# Recognition of a VWFA domain-containing protein by a minibinder

The target was a VWFA domain-containing protein from Scleractinia.

Target sequence: MKSCIWRAVLLSTALCFGKGTLWETQEDVYESFQKIPPLQETKENLMKYFLDRPDYPRGKRYIPYYDITFILDSSASITEANFKLSITTAKNLVTRFDPDTQFAAITFGTNAVVQFKFNSSKVAIESLGKIKYQGGKKNTLDALKKTQNMLLLNHDSGVRDGSRKRVLLVTDGPCERNLNDTTKLQRLIWAAVQIKTLGPELFVVAVGHRIARIQELLLIPSSTDVHFYRVSSMAAFKRLVDGVPTHIAYQDDYFVP

Starting binder sequence: MEEFLEEFVRILDRSGASEEEIMEGFMKLLFSLIESGGFKNIDPINRIQNAFARAMRRRRRRR

Here is the predicted structure of the unmutated complex.
Amino acid sequence: MKSCIWRAVLLSTALCFGKGTLWETQEDVYESFQKIPPLQETKENLMKYFLDRPDYPRGKRYIPYYDITFILDSSASITEANFKLSITTAKNLVTRFDPDTQFAAITFGTNAVVQFKFNSSKVAIESLGKIKYQGGKKNTLDALKKTQNMLLLNHDSGVRDGSRKRVLLVTDGPCERNLNDTTKLQRLIWAAVQIKTLGPELFVVAVGHRIARIQELLLIPSSTDVHFYRVSSMAAFKRLVDGVPTHIAYQDDYFVP
Amino acid sequence: MEEFLEEFVRILDRSGASEEEIMEGFMKLLFSLIESGGFKNIDPINRIQNAFARAMRRRRRRR
């Protein structure tokens, strides 16, 4: 009886949002997420939401600080060359945060590897430079589980209780799984929900002209509009980040004593 | 929708359900919706999931 009520509520919500405006066609919802917006629009969203650069000045009385986790796809479909671009891009992202930000990184292929735990921007840039390409399958589930268990819930990871937490997943597609069996998909959704209940915002950069089974990837981010970013290639993602002003240029205009 | 998920979580919490039991109940309902064709409308599914996560964060702060 309770499951019938929940299904009725969820189905009614889906039908309401399924009824289109003039801009929305039947069966087109996932195709709209395949479209890659202008790079400048994506850069502005990344600056505003991932980098937390608001449109208005922030007072000195309360300044948040961040613990950032990079989850970088190192599977075979990425390629070694593009993985190296993602590493360079992550180093450039580190320099776009305030100096009191801490960073950790996970890479994944067939298995996920915690490459380094939360530490300063200087240590993070050095540690990113030591990461080797893995290859193999796309085990996004293992990466999410290790993010939760080895970084966010592990007091020895350097995670700070009072920080705001953001997770950036950079990938070209959904978790590898047996499509005849929904068990791994259920575990993936579970892992994403568990991380979100801990407080972090989950961001996804989906790299490539088209993303296979994009609906499975869309279940991970904290929203499908400002936490989900489409770029045509890893090189495009690097160009986007290279165009972001450094924290010093931005902060000097907005820090009001 | 957020109010409904908050009340769902509060009722189960008062009934003594564990965090895992509340999560399992929600996940059964969510995956049932996905299997019945909910993927056609992923934005509501994503919004419901994230509203549930916010309700669970509020539960943790109360405990």

All structures and effects on binding were computed, not measured.

## The surface around target Trp190 and Thr197

The binder mutant Met23Tyr+Met56Arg was expected to reduce affinity sharply relative to the starting design. Met23, in the binder's second helix, had rested against target Trp190, Val193 and Gln194, and Met56, in the third, against target Thr197. Flexible methionines may suit this largely nonpolar surface better than a rigid ring or a charge, but the mutant could not be placed reliably, leaving its contacts unknown.

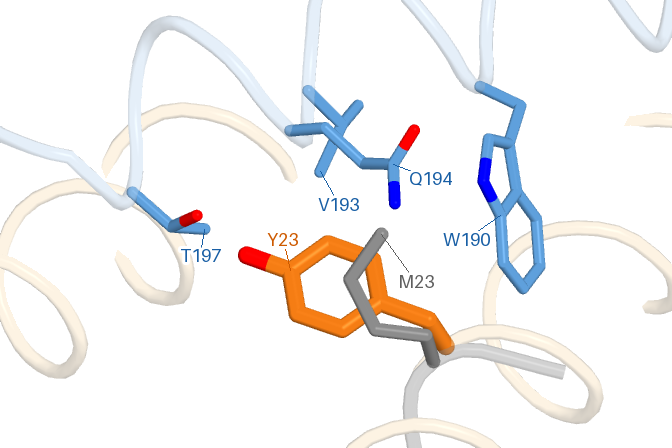
Met23Tyr, overlaid on the earlier pose near target Trp190, Val193 and Gln194, with the old side chain gray, the new one orange and target residues blue. Throughout, dashed lines are the polar contacts of just the one model drawn; a bond that most other predictions lack is treated as absent in the text.

A large loss of affinity was also predicted for Ser15Leu+Met56Arg. Ser15, in the binder's first helix, had made no lasting target contact, and again no dependable binding mode emerged. Suspicion fell on the shared arginine, although it was never tested alone.

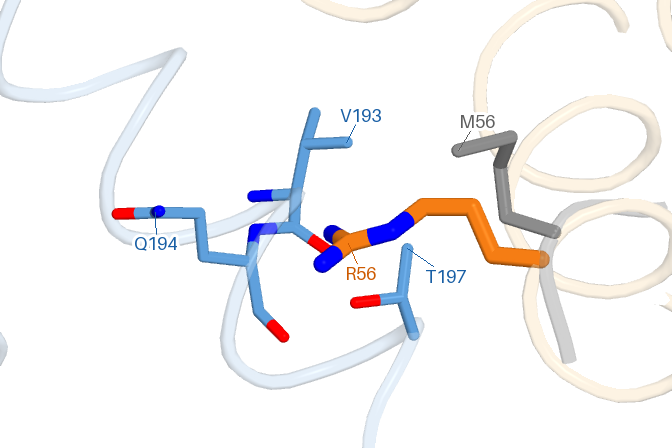
Met56Arg, overlaid on the earlier pose beside target Val193, Gln194 and Thr197.

Leu29Ala+Met56Arg was expected to reduce affinity. In the second helix, Leu29 had grazed target Trp6 and Leu10, whereas Ala29 lay against target Trp6 and Arg7 in a shifted pose. Arg56 still reached target Thr197, so arginine could fit there, but binder Glu24 left target Trp190 and binder Asp43 lost its hydrogen bond to target Thr224.

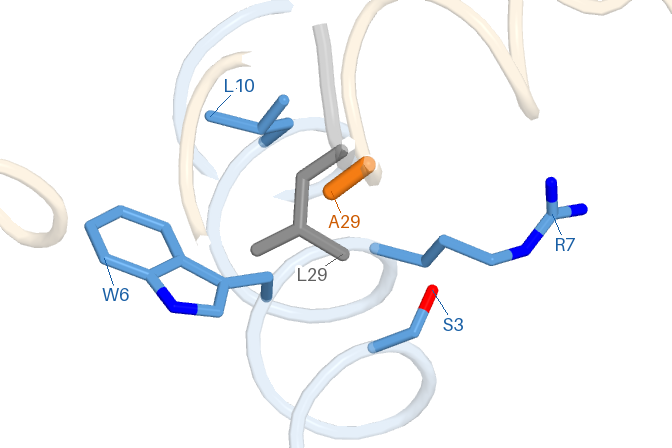
Leu29Ala with target Ser3, Trp6, Arg7 and Leu10.

## The target's Pro221 loop and Trp6 helix

For Phe31Ser+Glu35His+Asn46Ile, predicted affinity fell steeply. Binder Phe31 had covered target Gln186 and Ile189, but the small serine only brushed Gln186, and His35 lost the glutamate's faint contact with target Thr182. Binder Asn46 had hydrogen-bonded to the target backbone at Leu218 and Pro221; isoleucine, lacking a side-chain amide, simply leaned on Leu218. Lost packing and lost hydrogen bonds may both have mattered as the binder moved.

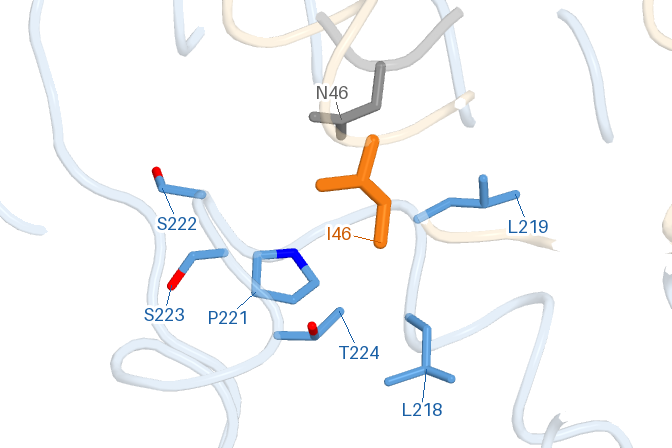
Asn46Ile beside target Leu218, Leu219 and Pro221 through Thr224.

Leu5Glu+Phe8Trp+Lys40Gln lowered the expected affinity. In the first helix, Glu5 gave up the leucine's light touch on target Trp6, and the enlarged ring at position 8 moved from that tryptophan to target Val9. Gln40, in a binder loop, gained a backbone hydrogen bond to target Tyr30, apparently too little compensation.

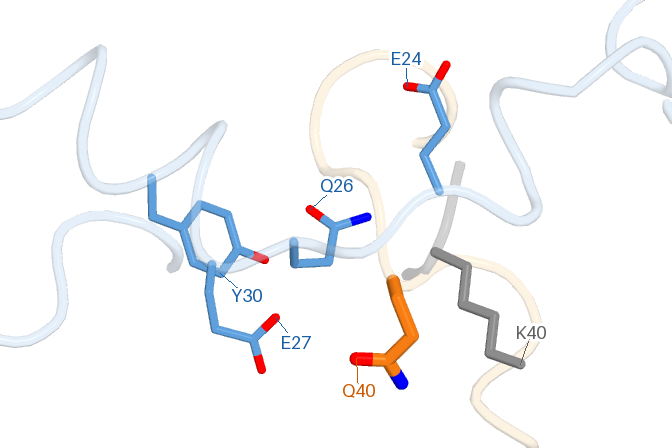
Lys40Gln near target Glu24, Gln26, Glu27 and Tyr30.

Gly25Ser+Asp43Ser was expected to enhance affinity, and it replaced the starting sequence as the best design so far. Gly25 had lacked a stable contact, whereas Ser25 met target Trp6 in an adjusted pose. Ser43, in the third helix, only skimmed target Thr224, to which the aspartate had hydrogen-bonded. The added packing, or a second helix steadied by replacing glycine, may have helped, but neither mutation was isolated. Both were carried forward.

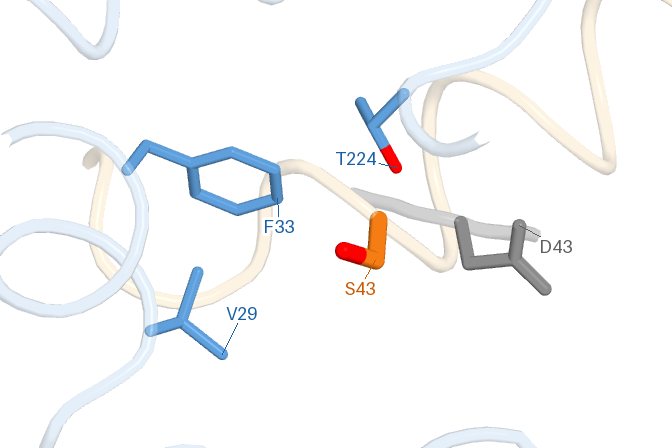
Asp43Ser with target Val29, Phe33 and Thr224.

## The target helix from Val193 to Thr197

On this new background, Ser15Leu+Met56Arg was again predicted to reduce affinity greatly. Binder Ser15 had still lacked a regular partner, and Met56 had still lain against target Thr197. With no trustworthy model of the mutant complex, contacts could not establish the cause.

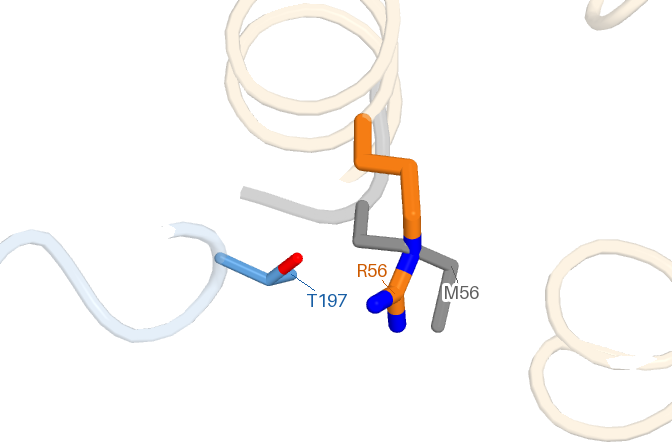
Met56Arg beside target Thr197.

Phe26Tyr+Ala53Lys brought a severe drop in computed affinity. Binder Phe26 had touched target Val193, and binder Ala53 had sat against target Lys196 and Thr197. The mutant's position was uncertain, but a hydroxyl beside valine could be costly to bury, and a long lysine could crowd or repel the target's own.

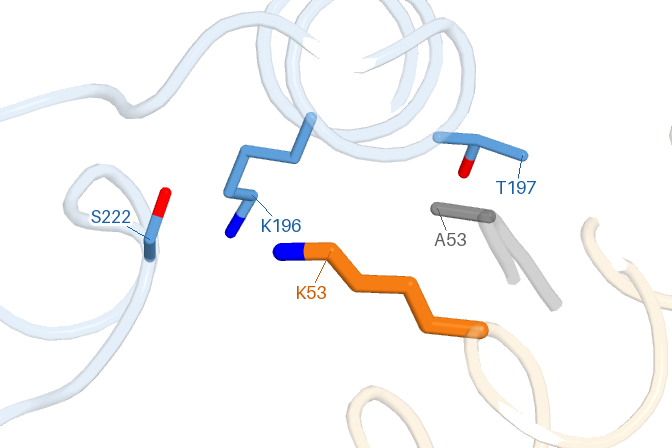
Ala53Lys with target Lys196, Thr197 and Ser222.

Much weaker binding was expected of Ser15Leu+Met23Tyr+Asn41Ser. Of the replaced binder residues, only Met23 had been well engaged, against target Trp190, Val193 and Gln194; the loop residue Asn41 had merely grazed target Tyr30. No reliable pose was found. Tyrosine may have fitted poorly, although Ser15Leu had also accompanied earlier losses.

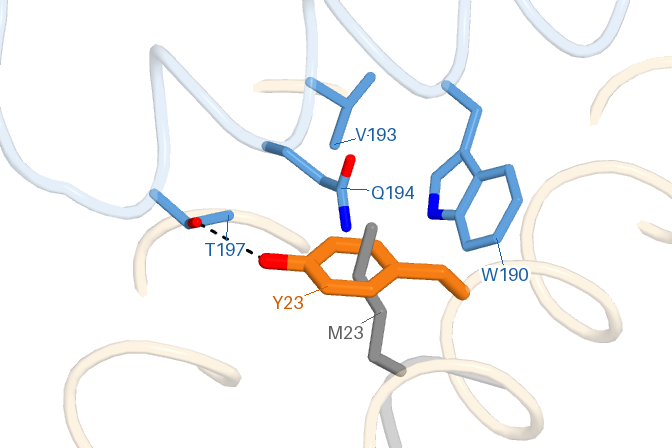
Met23Tyr among target Trp190, Val193, Gln194 and Thr197.

## The patches at target Leu219 and Ile189

Ile42Phe+Arg57Leu was expected to reduce affinity substantially. Binder Ile42 had nestled among target Tyr30, Leu218 and Leu219; the larger phenylalanine met target Leu185, Gln215 and Leu219 as the binder shifted. Farther along the third helix, Leu57 stayed against target Gly199 but lost the arginine's hydrogen bond to the backbone of target Lys196, and binder Arg60 let go of target Thr197. Both ends of the helix thus seemed disturbed.

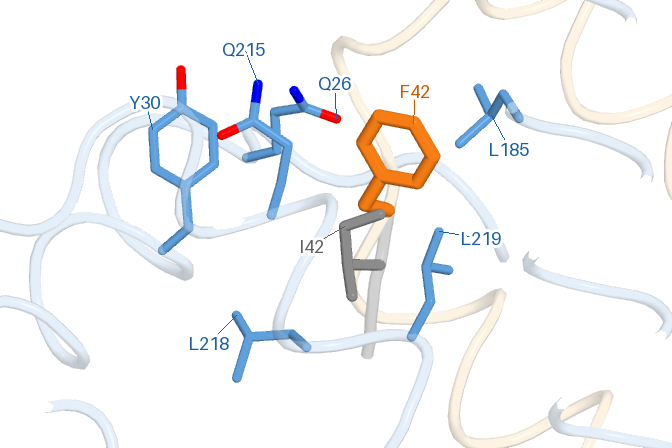
Ile42Phe with target Tyr30, Leu185, Gln215, Leu218 and Leu219.

With Met1Ser+Glu35Ile+Phe39Met, modelled affinity was far lower. Phe39, in the binder loop, had contacted target Tyr30, Leu185, Gln215 and Leu219 and made a backbone hydrogen bond to Tyr30. Methionine maintained none of this. Because binder Met1 had been disengaged and Glu35 had only brushed target Gln186, the missing ring was the likeliest explanation.

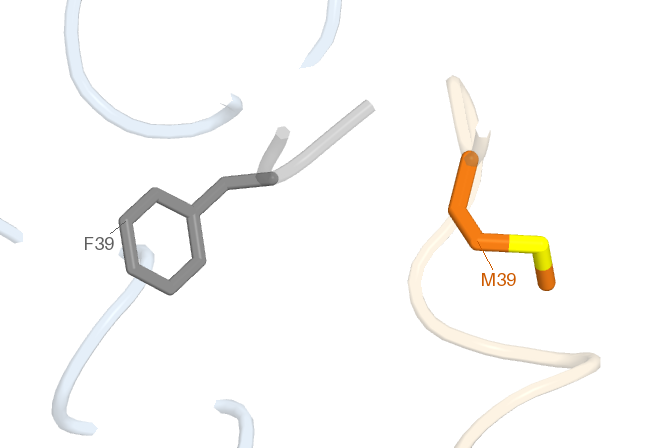
Phe39Met, with the old binder overlaid on the new pose and no target residue near enough to draw.

Phe31Lys+Leu33Glu was predicted to weaken binding markedly. Lys31 kept the contact with target Gln186 but not Ile189, while Glu33 traded the leucine's packing against target Thr13 for glancing contacts with target Leu15 and Lys19. The binder moved, and its Phe26 and Met27 both left target Val193. Charged groups probably substituted poorly for these hydrophobic side chains of the second helix.

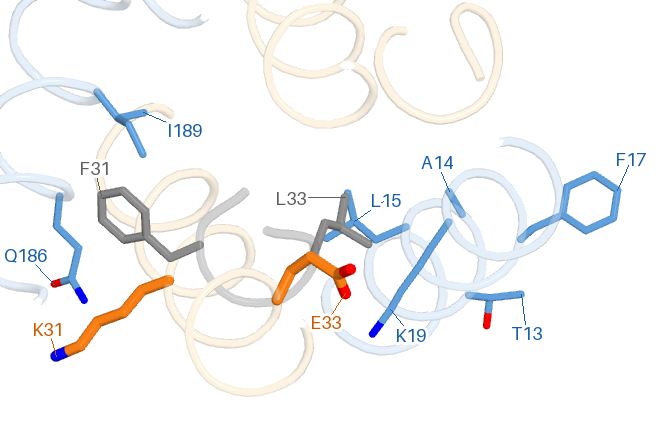
Leu33Glu and Phe31Lys with target Thr13, Leu15, Lys19, Gln186 and Ile189.

## The binder's third helix, from target Phe17 to Pro221

Glu7Ala+Arg47Glu+Ile48Phe was expected to enhance affinity greatly and became the best design so far, with all three mutations carried forward. Direct contacts did not explain the gain: none of the new residues engaged the target steadily, and of the old ones only Ile48 had grazed it, at Phe17. The effect may have come through the altered pose, in which binder Glu20, Ile42 and Asn46 reached target Trp190, Thr224 and Ser223, respectively, although Met27 left target Val193 and Ile42 left target Leu219.

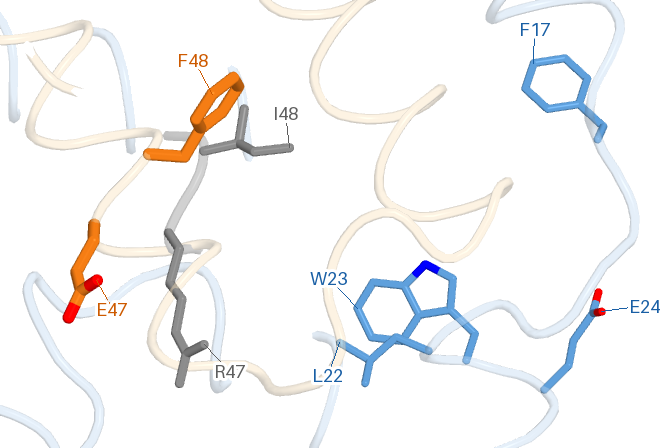
Arg47Glu and Ile48Phe with target Phe17, Leu22, Trp23 and Glu24.

Met27Phe+Asn46Gln cut the expected affinity heavily. Phe27 met target Ile189 and Trp190 as methionine had, and Gln46 preserved the hydrogen bonds to the target backbone at Leu218 and Pro221. Binder Gln49, however, lost its bond to the backbone of target Leu219. The larger side chains may have strained the fit, but the contacts explained little of so large a loss.

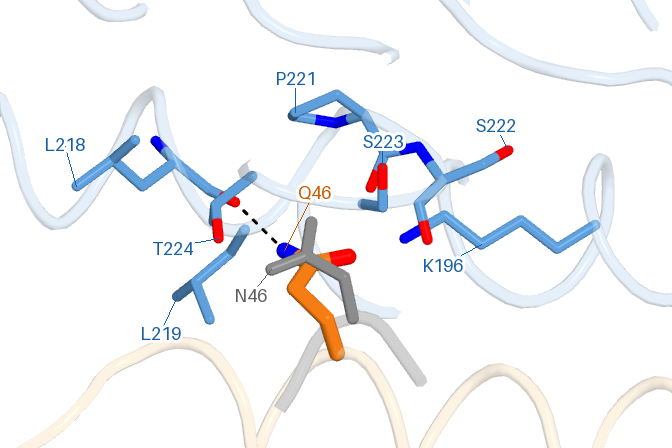
Asn46Gln beside target Leu218, Leu219, Pro221 and Ser223.

## The surfaces at target Gln186 and Tyr30

A large reduction in affinity was predicted for Phe4Thr+Phe31Tyr+Phe39Ile. Thr4 found target Val9, where phenylalanine had lacked a partner, and Ile39 met target Phe17 in place of a faint contact with Leu22. Tyr31 hydrogen-bonded to the backbone of target Gln186 but no longer covered Ile189. The new contacts apparently did not offset this loss or the departure of binder Glu20 and Gln49 from target Trp190 and Leu219, respectively.

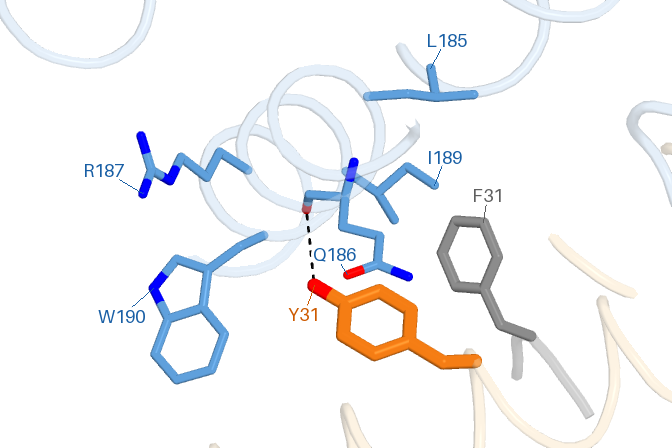
Phe31Tyr with target Leu185, Gln186, Ile189 and Trp190.

Phe4Asn+Phe31Tyr+Ile42Tyr was likewise expected to reduce affinity sharply. Asn4 only skimmed target Thr13 and Cys16, and Tyr31 again exchanged packing against target Ile189 for a bond to the Gln186 backbone. In a displaced pose, Tyr42 retained target Leu218 and Thr224 but lost Tyr30. As with phenylalanine earlier, an aromatic ring at binder position 42 may have been too bulky.

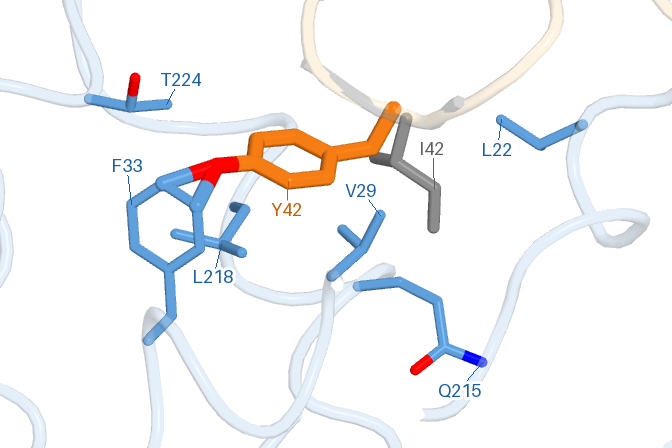
Ile42Tyr near target Val29, Leu218 and Thr224, with the old binder overlaid on the new pose.

## The interface as a whole

The best design overall was Glu7Ala+Gly25Ser+Asp43Ser+Arg47Glu+Ile48Phe. Its interface was modelled with confidence, and its predicted affinity far exceeded that of the start.

Final binder sequence: MEEFLEAFVRILDRSGASEEEIMESFMKLLFSLIESGGFKNISPINEFQNAFARAMRRRRRRR

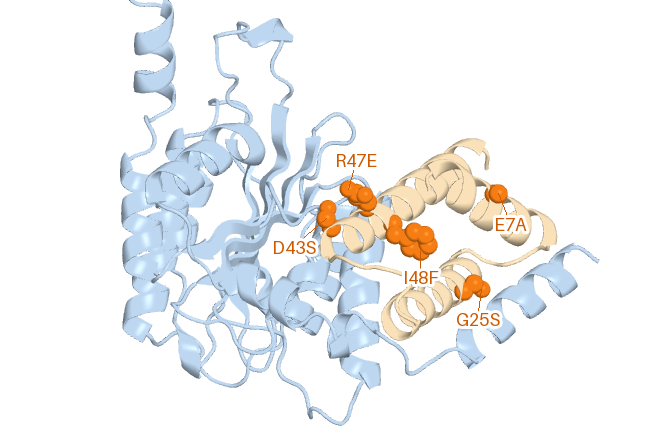
The final complex, with the target pale blue, the binder pale orange and side chains that differ from the start as orange spheres.

The predictions favored a hydrophobic second helix, with binder Met23, Phe26, Met27 and Phe31 covering the target helix from Gln186 to Gln194. In the third helix they favored aliphatic Ile42 against target Tyr30 and Leu218, and the amides of Asn46, Gln49 and Asn50 bonding to the target backbone between Leu218 and Ser222. Around target Lys196 and Thr197, the binder kept a small Ala53, nonpolar Phe52 and Met56, and hydrogen-bonding Arg57 and Arg60.

The predicted gains came from mutants that left these residues intact and changed their surroundings. Disfavored mutants carried charges at binder positions 31, 33, 53 or 56, tyrosine at 23, 26 or 31, aromatic rings at 27 or 42, or replacements for Phe39 or Asn46. Because mutations always came in groups, each of these individual preferences remained an inference.